# Mutating a nanobody against a FeoA-like protein

The target was the ferrous iron transporter FeoA-like domain-containing protein.

Target sequence: MTLGLHTLLDIPLNISAVVARIRLSGEYHQRLLELGIRVGGEIRVIQREVNQPLMLVAGDGRIAINWDMGKQVWVAPQVTQG

Starting nanobody, numbered sequentially along its chain: QLQLVESGGGLVQAGGSLRLSCTASGSLDVMGWFRQGPGKEREFVASIIEVVGLTYYADSVKGRFTISRDNAKNTLYLQMNSLKSEDTAVYYCAAITVDPYGRLRTHWGKGTRVTVSS

Every structure and every effect on binding described here was computed, not measured.

## Round 1: S47F/T106V

We begin with S47F, just before the binder's CDR2 loop, and T106V, in CDR3. The starting design had no reliable pose, so neither old residue had known partners. Introducing the pair decreased predicted affinity. The variant could not be placed either, leaving no contacts to explain the drop, and the starting design remained the parent.

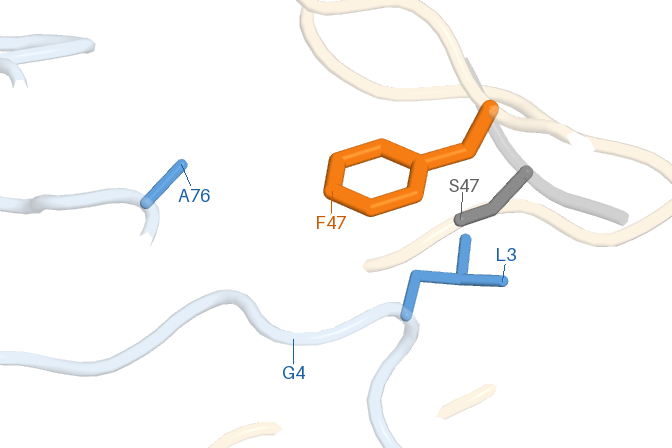
S47F is shown near target Leu3, Gly4 and Ala76, with the old side chain gray, the new one orange and target residues blue. In every panel, a dashed line is a polar contact in that particular model; only those that persist from model to model count as bonds in the text.

## Round 2: L54I/D99T

Still without a pose, the binder received L54I in CDR2 and D99T in CDR3. Predicted affinity improved, and this became the parent. A pose emerged, with Ile54 against target Val18 and Thr99 grazing target Arg23. Isoleucine may suit that hydrophobic strand residue, though either mutation could have been responsible.

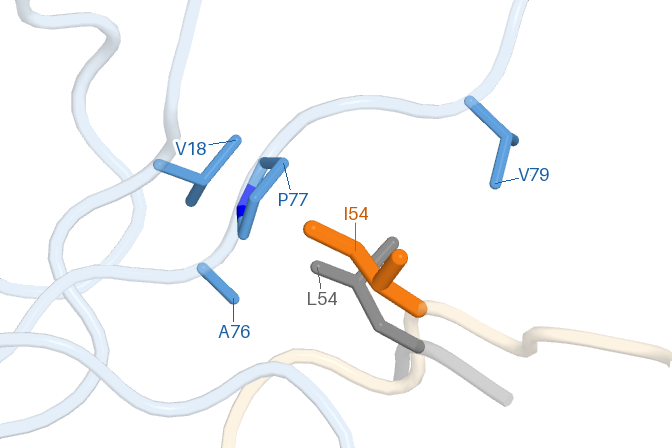
L54I is shown with target Val18, Ala76, Pro77 and Val79.

## Round 3: V51L/I54M

V51L/I54M changed two CDR2 residues: Val51, which brushed target Ala20 and Val39, and Ile54, which rested on target Val18. The modelled effect on binding was detrimental, and the parent stayed. The pose became uncertain, perhaps because this loop fits better with side chains that branch close to the backbone.

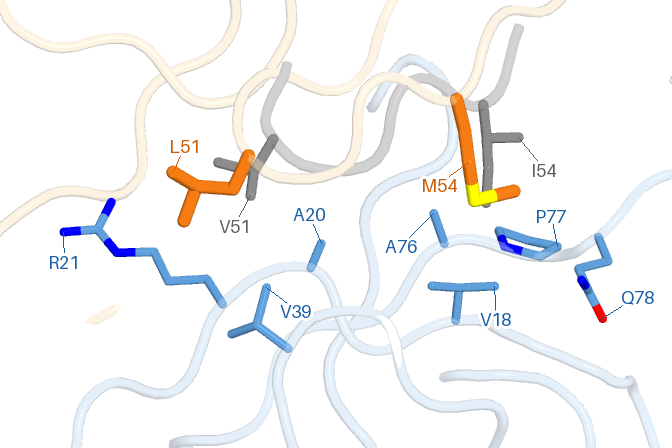
V51L and I54M appear with target Val18, Ala20 and Val39.

## Round 4: V51I/T106I

V51I/T106I put isoleucine in place of Val51, beside target Ala20 and Val39, and Thr106, which lay against target Met1. With both in place, the binder was predicted to underperform the parent. Ile51 kept the same faint contacts, while Ile106 lost Met1. That loss may have outweighed new packing of binder Asp29 and Val98 against target Arg21 and Arg23, respectively.

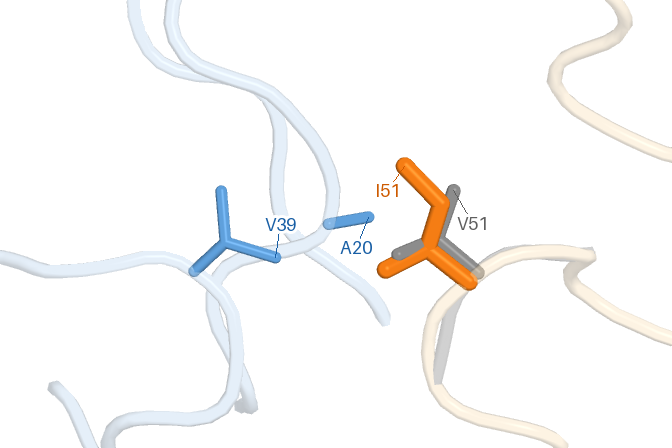
V51I is drawn beside target Ala20 and Val39.

## Round 5: V98I/T106E

In CDR3, V98I/T106E altered the residues touching target Trp74 and Met1, respectively. Introducing them left predicted affinity about unchanged, so neither was kept. Ile98 reached target Leu5 and Arg21 as well as Trp74, and Glu106 added a hydrogen bond to the Met1 backbone. The cost of partly burying a charge may have offset these additions.

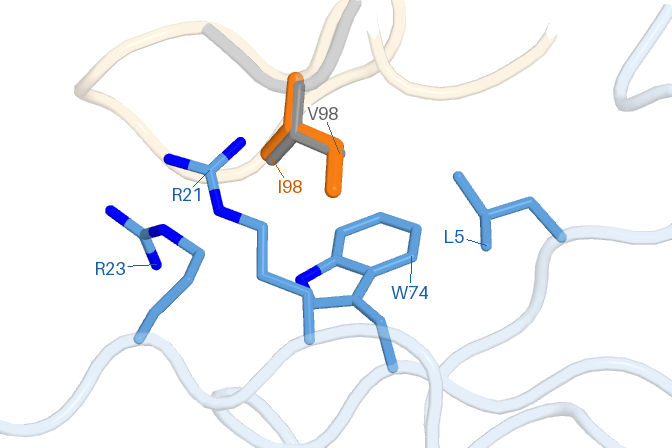
V98I is shown among target Leu5, Arg21, Arg23 and Trp74.

## Round 6: V52I/T55E/Y56I/V98Y

Next came V52I/T55E/Y56I/V98Y. Binder Val52 touched target Val18, Thr55 had no steady partner, and Val98 met target Trp74. Tyr56 lay against target Gly4, Pro77 and Val79, hydrogen bonding to the Pro77 backbone. Predicted affinity fell far below the parent's, and no dependable pose remained. Isoleucine cannot replace tyrosine's ring or hydroxyl, making Y56I one plausible cause.

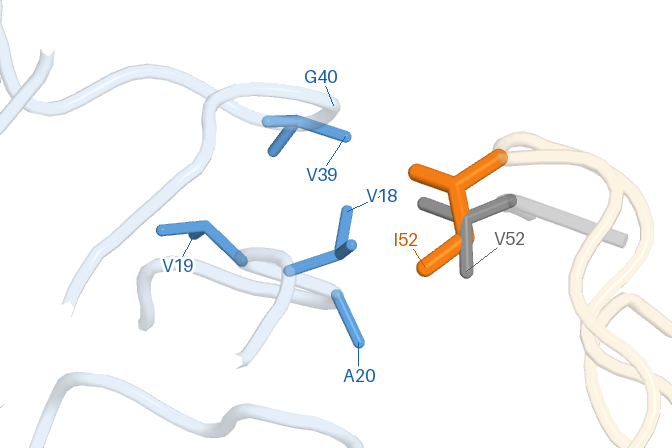
V52I appears with target Val18, Val19 and Ala20.

## Round 7: V30M/T106S

V30M lengthened a CDR1 residue nestled against target Leu3 and Leu5, while T106S trimmed the one on target Met1. The computed effect on binding was strongly detrimental. The variant could not be confidently placed. Methionine may have crowded the leucines, and serine may have offered Met1 too little surface.

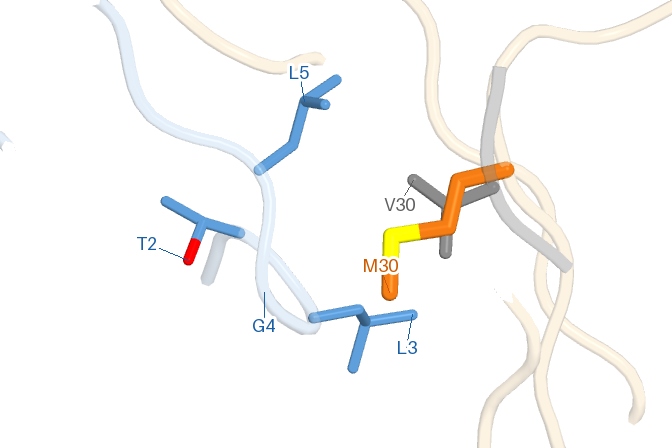
V30M is laid onto the parent's pose beside target Leu3 and Leu5.

## Round 8: Y101L/L104W

Y101L/L104W replaced CDR3's Tyr101, which grazed target Arg23, and Leu104, which touched target Thr2 and Trp74. With this pair, the binder was expected to underperform the parent. Trp104 spread across target Leu5, His6, Thr7 and Trp74, but Leu101 had no lasting contact, and binder Pro100 lost its backbone hydrogen bond to Arg23. The bulky indole may have shifted the loop.

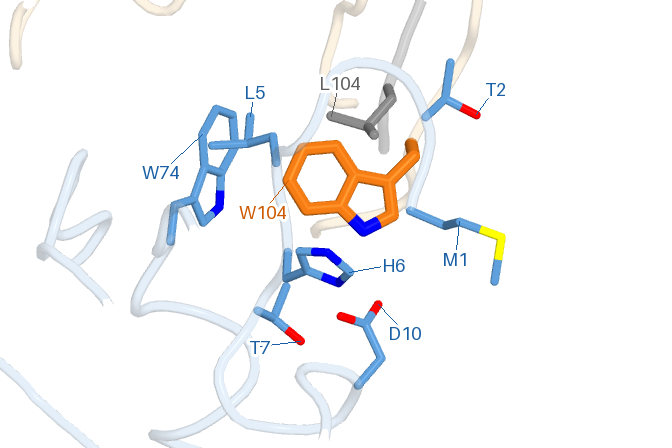
L104W is shown with target Thr2, Leu5, His6, Thr7 and Trp74.

## Round 9: V52I/P100E

V52I returned, now with P100E. Binder Val52 rested on target Val18, and the Pro100 backbone bonded to target Arg23. Introducing the pair increased predicted affinity, giving a new parent. Ile52 covered target Val18, Val19 and Ala20, while Glu100 preserved the backbone bond. Broader strand packing may have helped, as might a negative charge near Arg23, although no salt bridge appeared there.

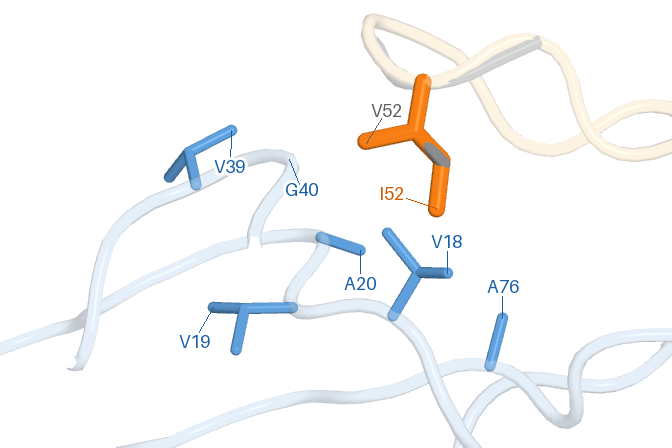
V52I is drawn with target Val18, Val19, Ala20 and Val39.

## Round 10: D29V/I96S

D29V/I96S changed binder Asp29, which formed a salt bridge with target Arg21, and Ile96, which lay across target Met1, Thr2 and Leu3. Modelled affinity diminished sharply versus the parent. Val29 touched target Leu5 and Arg21 without the charge pairing, and Ser96 scarcely reached Leu3. Losing either the salt bridge or the hydrophobic cover could explain the fall.

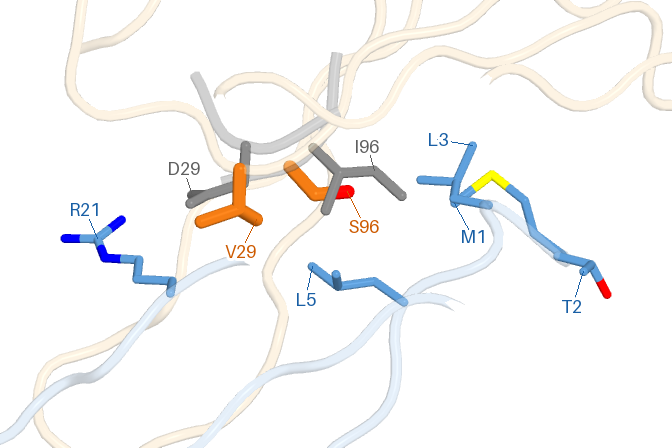
D29V and I96S appear with target Met1, Leu3, Leu5 and Arg21.

## Round 11: I96F/E100R

I96F put a ring at the position covering target Met1 through Leu3, and E100R reversed the charge of a residue whose backbone bonded to target Arg23. The predicted effect was severely detrimental. Phe96 retained only Leu3, Arg100 lost the bond, and binder Val30, Phe34 and Ser47 lost contacts with the target's N-terminus. Crowding and repulsion between arginines were both plausible.

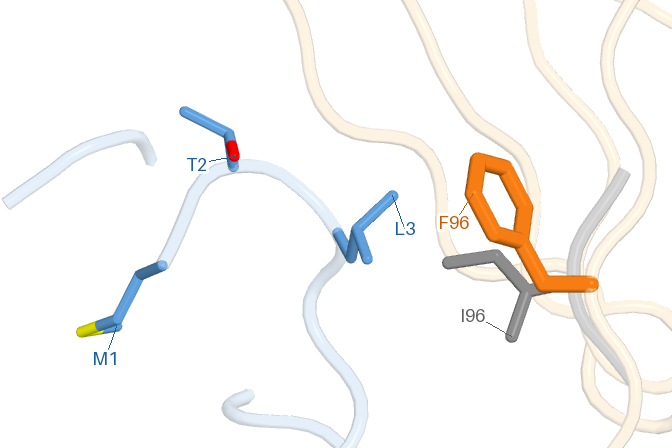
I96F is shown beside target Met1, Thr2 and Leu3.

## Round 12: S47Q/I54L/V98Y/Y101R

S47Q/I54L/V98Y/Y101R spanned the interface. Binder Ser47 touched target Leu3, Ile54 met target Val18, Val98 lay against target Arg23 and Trp74, and Tyr101 brushed that arginine. So mutated, the binder was predicted to underperform the parent badly. Its pose was unresolved, so crowding at positions 47 and 98 was only a guess.

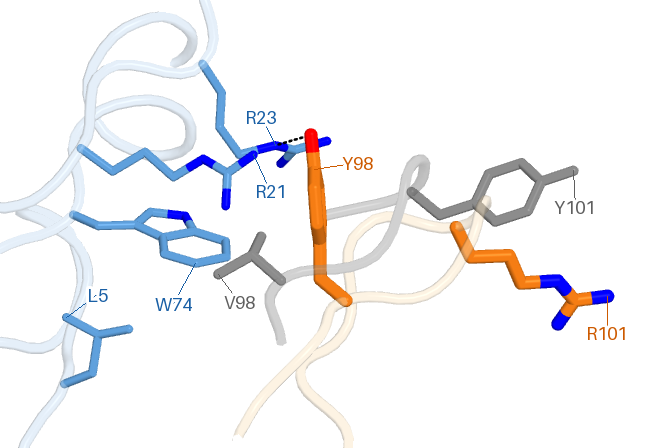
V98Y and Y101R appear with target Arg21, Arg23 and Trp74.

## Round 13: V30A/I49V/G102S/R103E

V30A/I49V/G102S/R103E involved all three binding loops. Val30 touched target Leu3 and Leu5, Ile49 met target Ala76, Gly102 grazed target Arg23 and Trp74, and Arg103 had no stable partner. Introducing these mutations increased computed affinity, and all were carried forward.

Ala30 kept both leucines, and Val49 added Leu5 to Ala76. Ser102 hydrogen bonded to Trp74 and to the backbone of target Lys71, a helix residue that Glu103 also brushed. The new bonds offered a likely explanation, though a snugger fit or better charge matching could have contributed.

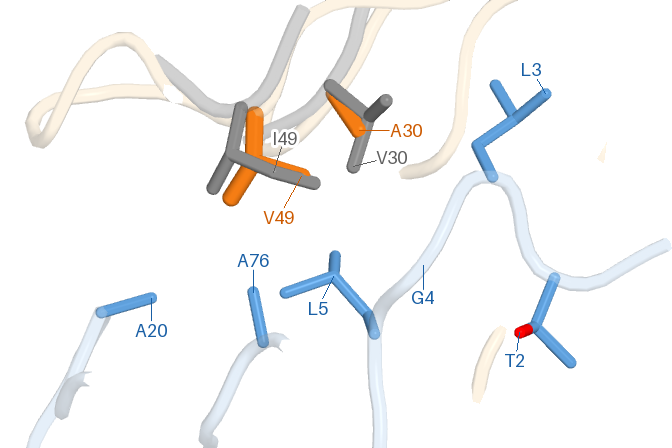
V30A and I49V are drawn with target Leu3, Leu5 and Ala76.

## Round 14: D29S/I52H/Y56T/V98Y

Now consider D29S/I52H/Y56T/V98Y. In order, the old residues supplied the salt bridge to target Arg21, packing along target Val18 to Ala20, a bond to target Pro77's backbone, and contact with target Arg23 and Trp74. Predicted affinity dropped far below the parent's, with no trustworthy pose. Every variant carrying Tyr98 had now lost its pose, suggesting limited room, although that mutation was never tested alone.

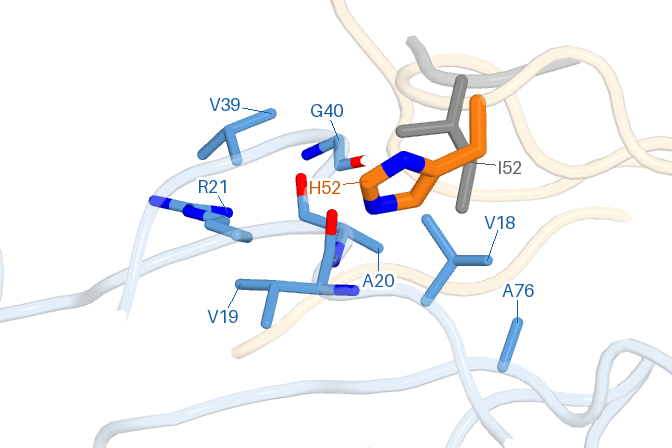
I52H is laid onto the parent's pose near target Val18, Val19 and Ala20.

## Round 15: A30S/G32F/I52L/S102Y

Before A30S/G32F/I52L/S102Y, binder Ala30 touched target Leu3 and Leu5, and Gly32 skimmed Leu3. Ile52 covered target Val18 to Ala20, and Ser102 bonded to target Lys71 and Trp74. The modelled effect of the set was heavily detrimental. No convincing pose survived, possibly because two aromatic rings had entered spaces suited to small residues.

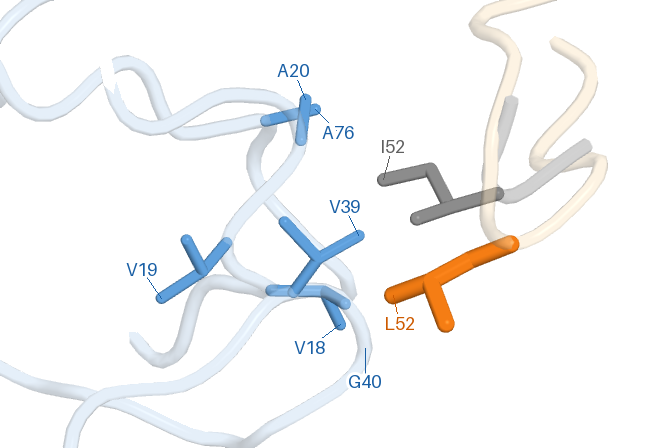
I52L is overlaid on the parent's pose with target Val18, Val19 and Ala20.

## Round 16: A95R/V98M

A95R/V98M changed binder Ala95, which had no consistent target contact, and Val98, which lay against target Arg23 and Trp74. With these in place, the binder was predicted to trail the parent by a wide margin. Arg95 found no partner, while Met98 touched target Leu5, Arg21 and Trp74 and bonded to Arg23 through its backbone. However, binder Glu100 and Ser102 lost their respective bonds to Arg23 and Trp74, suggesting a distorted CDR3.

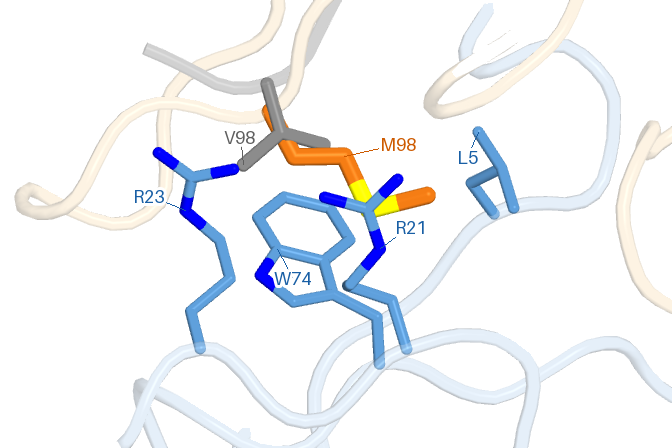
V98M appears among target Leu5, Arg21, Arg23 and Trp74.

## Round 17: I96Y/T99D

I96Y enlarged a residue resting on target Leu3, and T99D restored aspartate where the binder's backbone bonded to target Arg23. Introducing them decreased predicted affinity. Both contacts persisted, and binder Glu103 even gained a salt bridge with target Lys71, but binder Ala30 lost Leu3. As with phenylalanine, a ring at 96 may have disturbed neighboring packing.

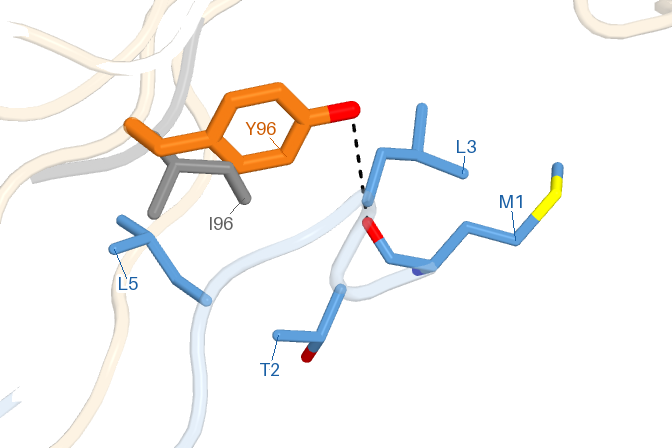
I96Y is shown with target Met1, Thr2, Leu3 and Leu5.

## Round 18: I96V/V98I

I96V/V98I shortened the side chain on target Leu3 and lengthened the one on target Arg23 and Trp74. Predicted affinity improved, and the variant became the parent. Val96 kept Leu3, Ile98 added target Arg21, and binder Ala94 gained target Met1. Since V98I had been part of a neutral pair earlier, any benefit from it may have depended on its neighbors.

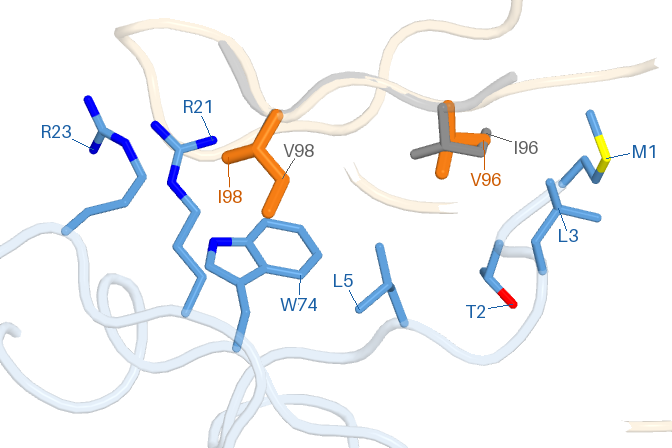
I96V and V98I appear with target Leu3, Arg21, Arg23 and Trp74.

## Round 19: I52V/Y101R/S102N/T106D

I52V/Y101R/S102N/T106D replaced Ile52, on target Val18 to Ala20; Tyr101, grazing target Arg23 and Lys71; Ser102, bonded to target Lys71 and Trp74; and Thr106, on target Met1. The computed effect was about neutral, and the parent stayed. Asn102 kept serine's bonds and added one to Arg23, while Asp106 bonded to the Met1 backbone. Lost packing, of Val52 on target Val19 and binder Leu104 on target Leu5, may have cancelled these gains.

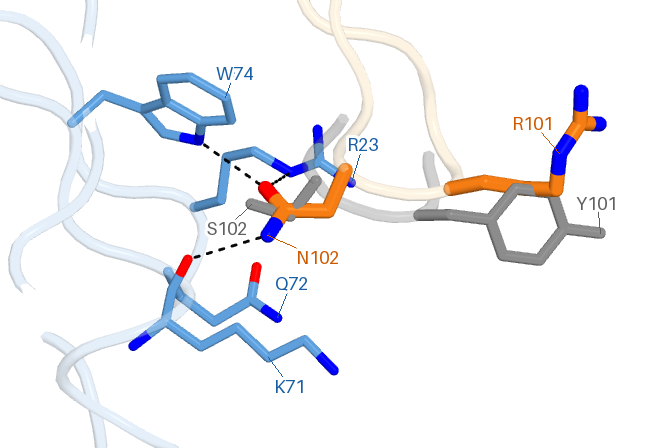
Y101R and S102N are drawn with target Arg23, Lys71 and Trp74.

## The final design and what the target wants

The best design came from round 18, with a confident modelled interface and far better predicted binding than the start. It carried V30A/I49V/V52I/L54I/I96V/V98I/D99T/P100E/G102S/R103E.

Final sequence: QLQLVESGGGLVQAGGSLRLSCTASGSLDAMGWFRQGPGKEREFVASIVEVIGITYYADSVKGRFTISRDNAKNTLYLQMNSLKSEDTAVYYCAAVTITEYSELRTHWGKGTRVTVSS

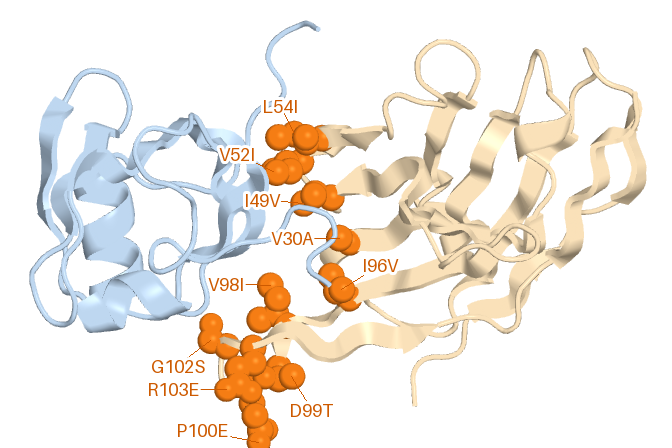
The final complex is shown with the target pale blue, the binder pale orange and side chains that differ from the start as orange spheres.

The predictions favored a close hydrophobic fit around target Met1, Leu3 and Leu5. The binder supplied compact residues at 30, 47, 49, 94 and 96, supported by Phe34, Leu104, Thr106 and Trp108. Along target Val18 to Ala20, they favored isoleucines at binder positions 52 and 54, with Tyr56 retained against target Pro77.

On the polar side, they favored binder Asp29 paired with target Arg21, a branched aliphatic residue at 98 against target Trp74, and backbone bonds from positions 99 and 100 to target Arg23. A small hydrogen-bonding residue at 102, serine or perhaps asparagine, suited target Lys71 and Trp74.

Because mutations always came in groups, the warnings are inferences. The predictions argued against aromatic rings at binder positions 96 and 98, added bulk at 30, 32, 47 and 104, and giving up Asp29 or Tyr56. Above all, they favored small adjustments that preserved the existing packing and hydrogen bonds, since new contacts alone did not reliably raise predicted affinity.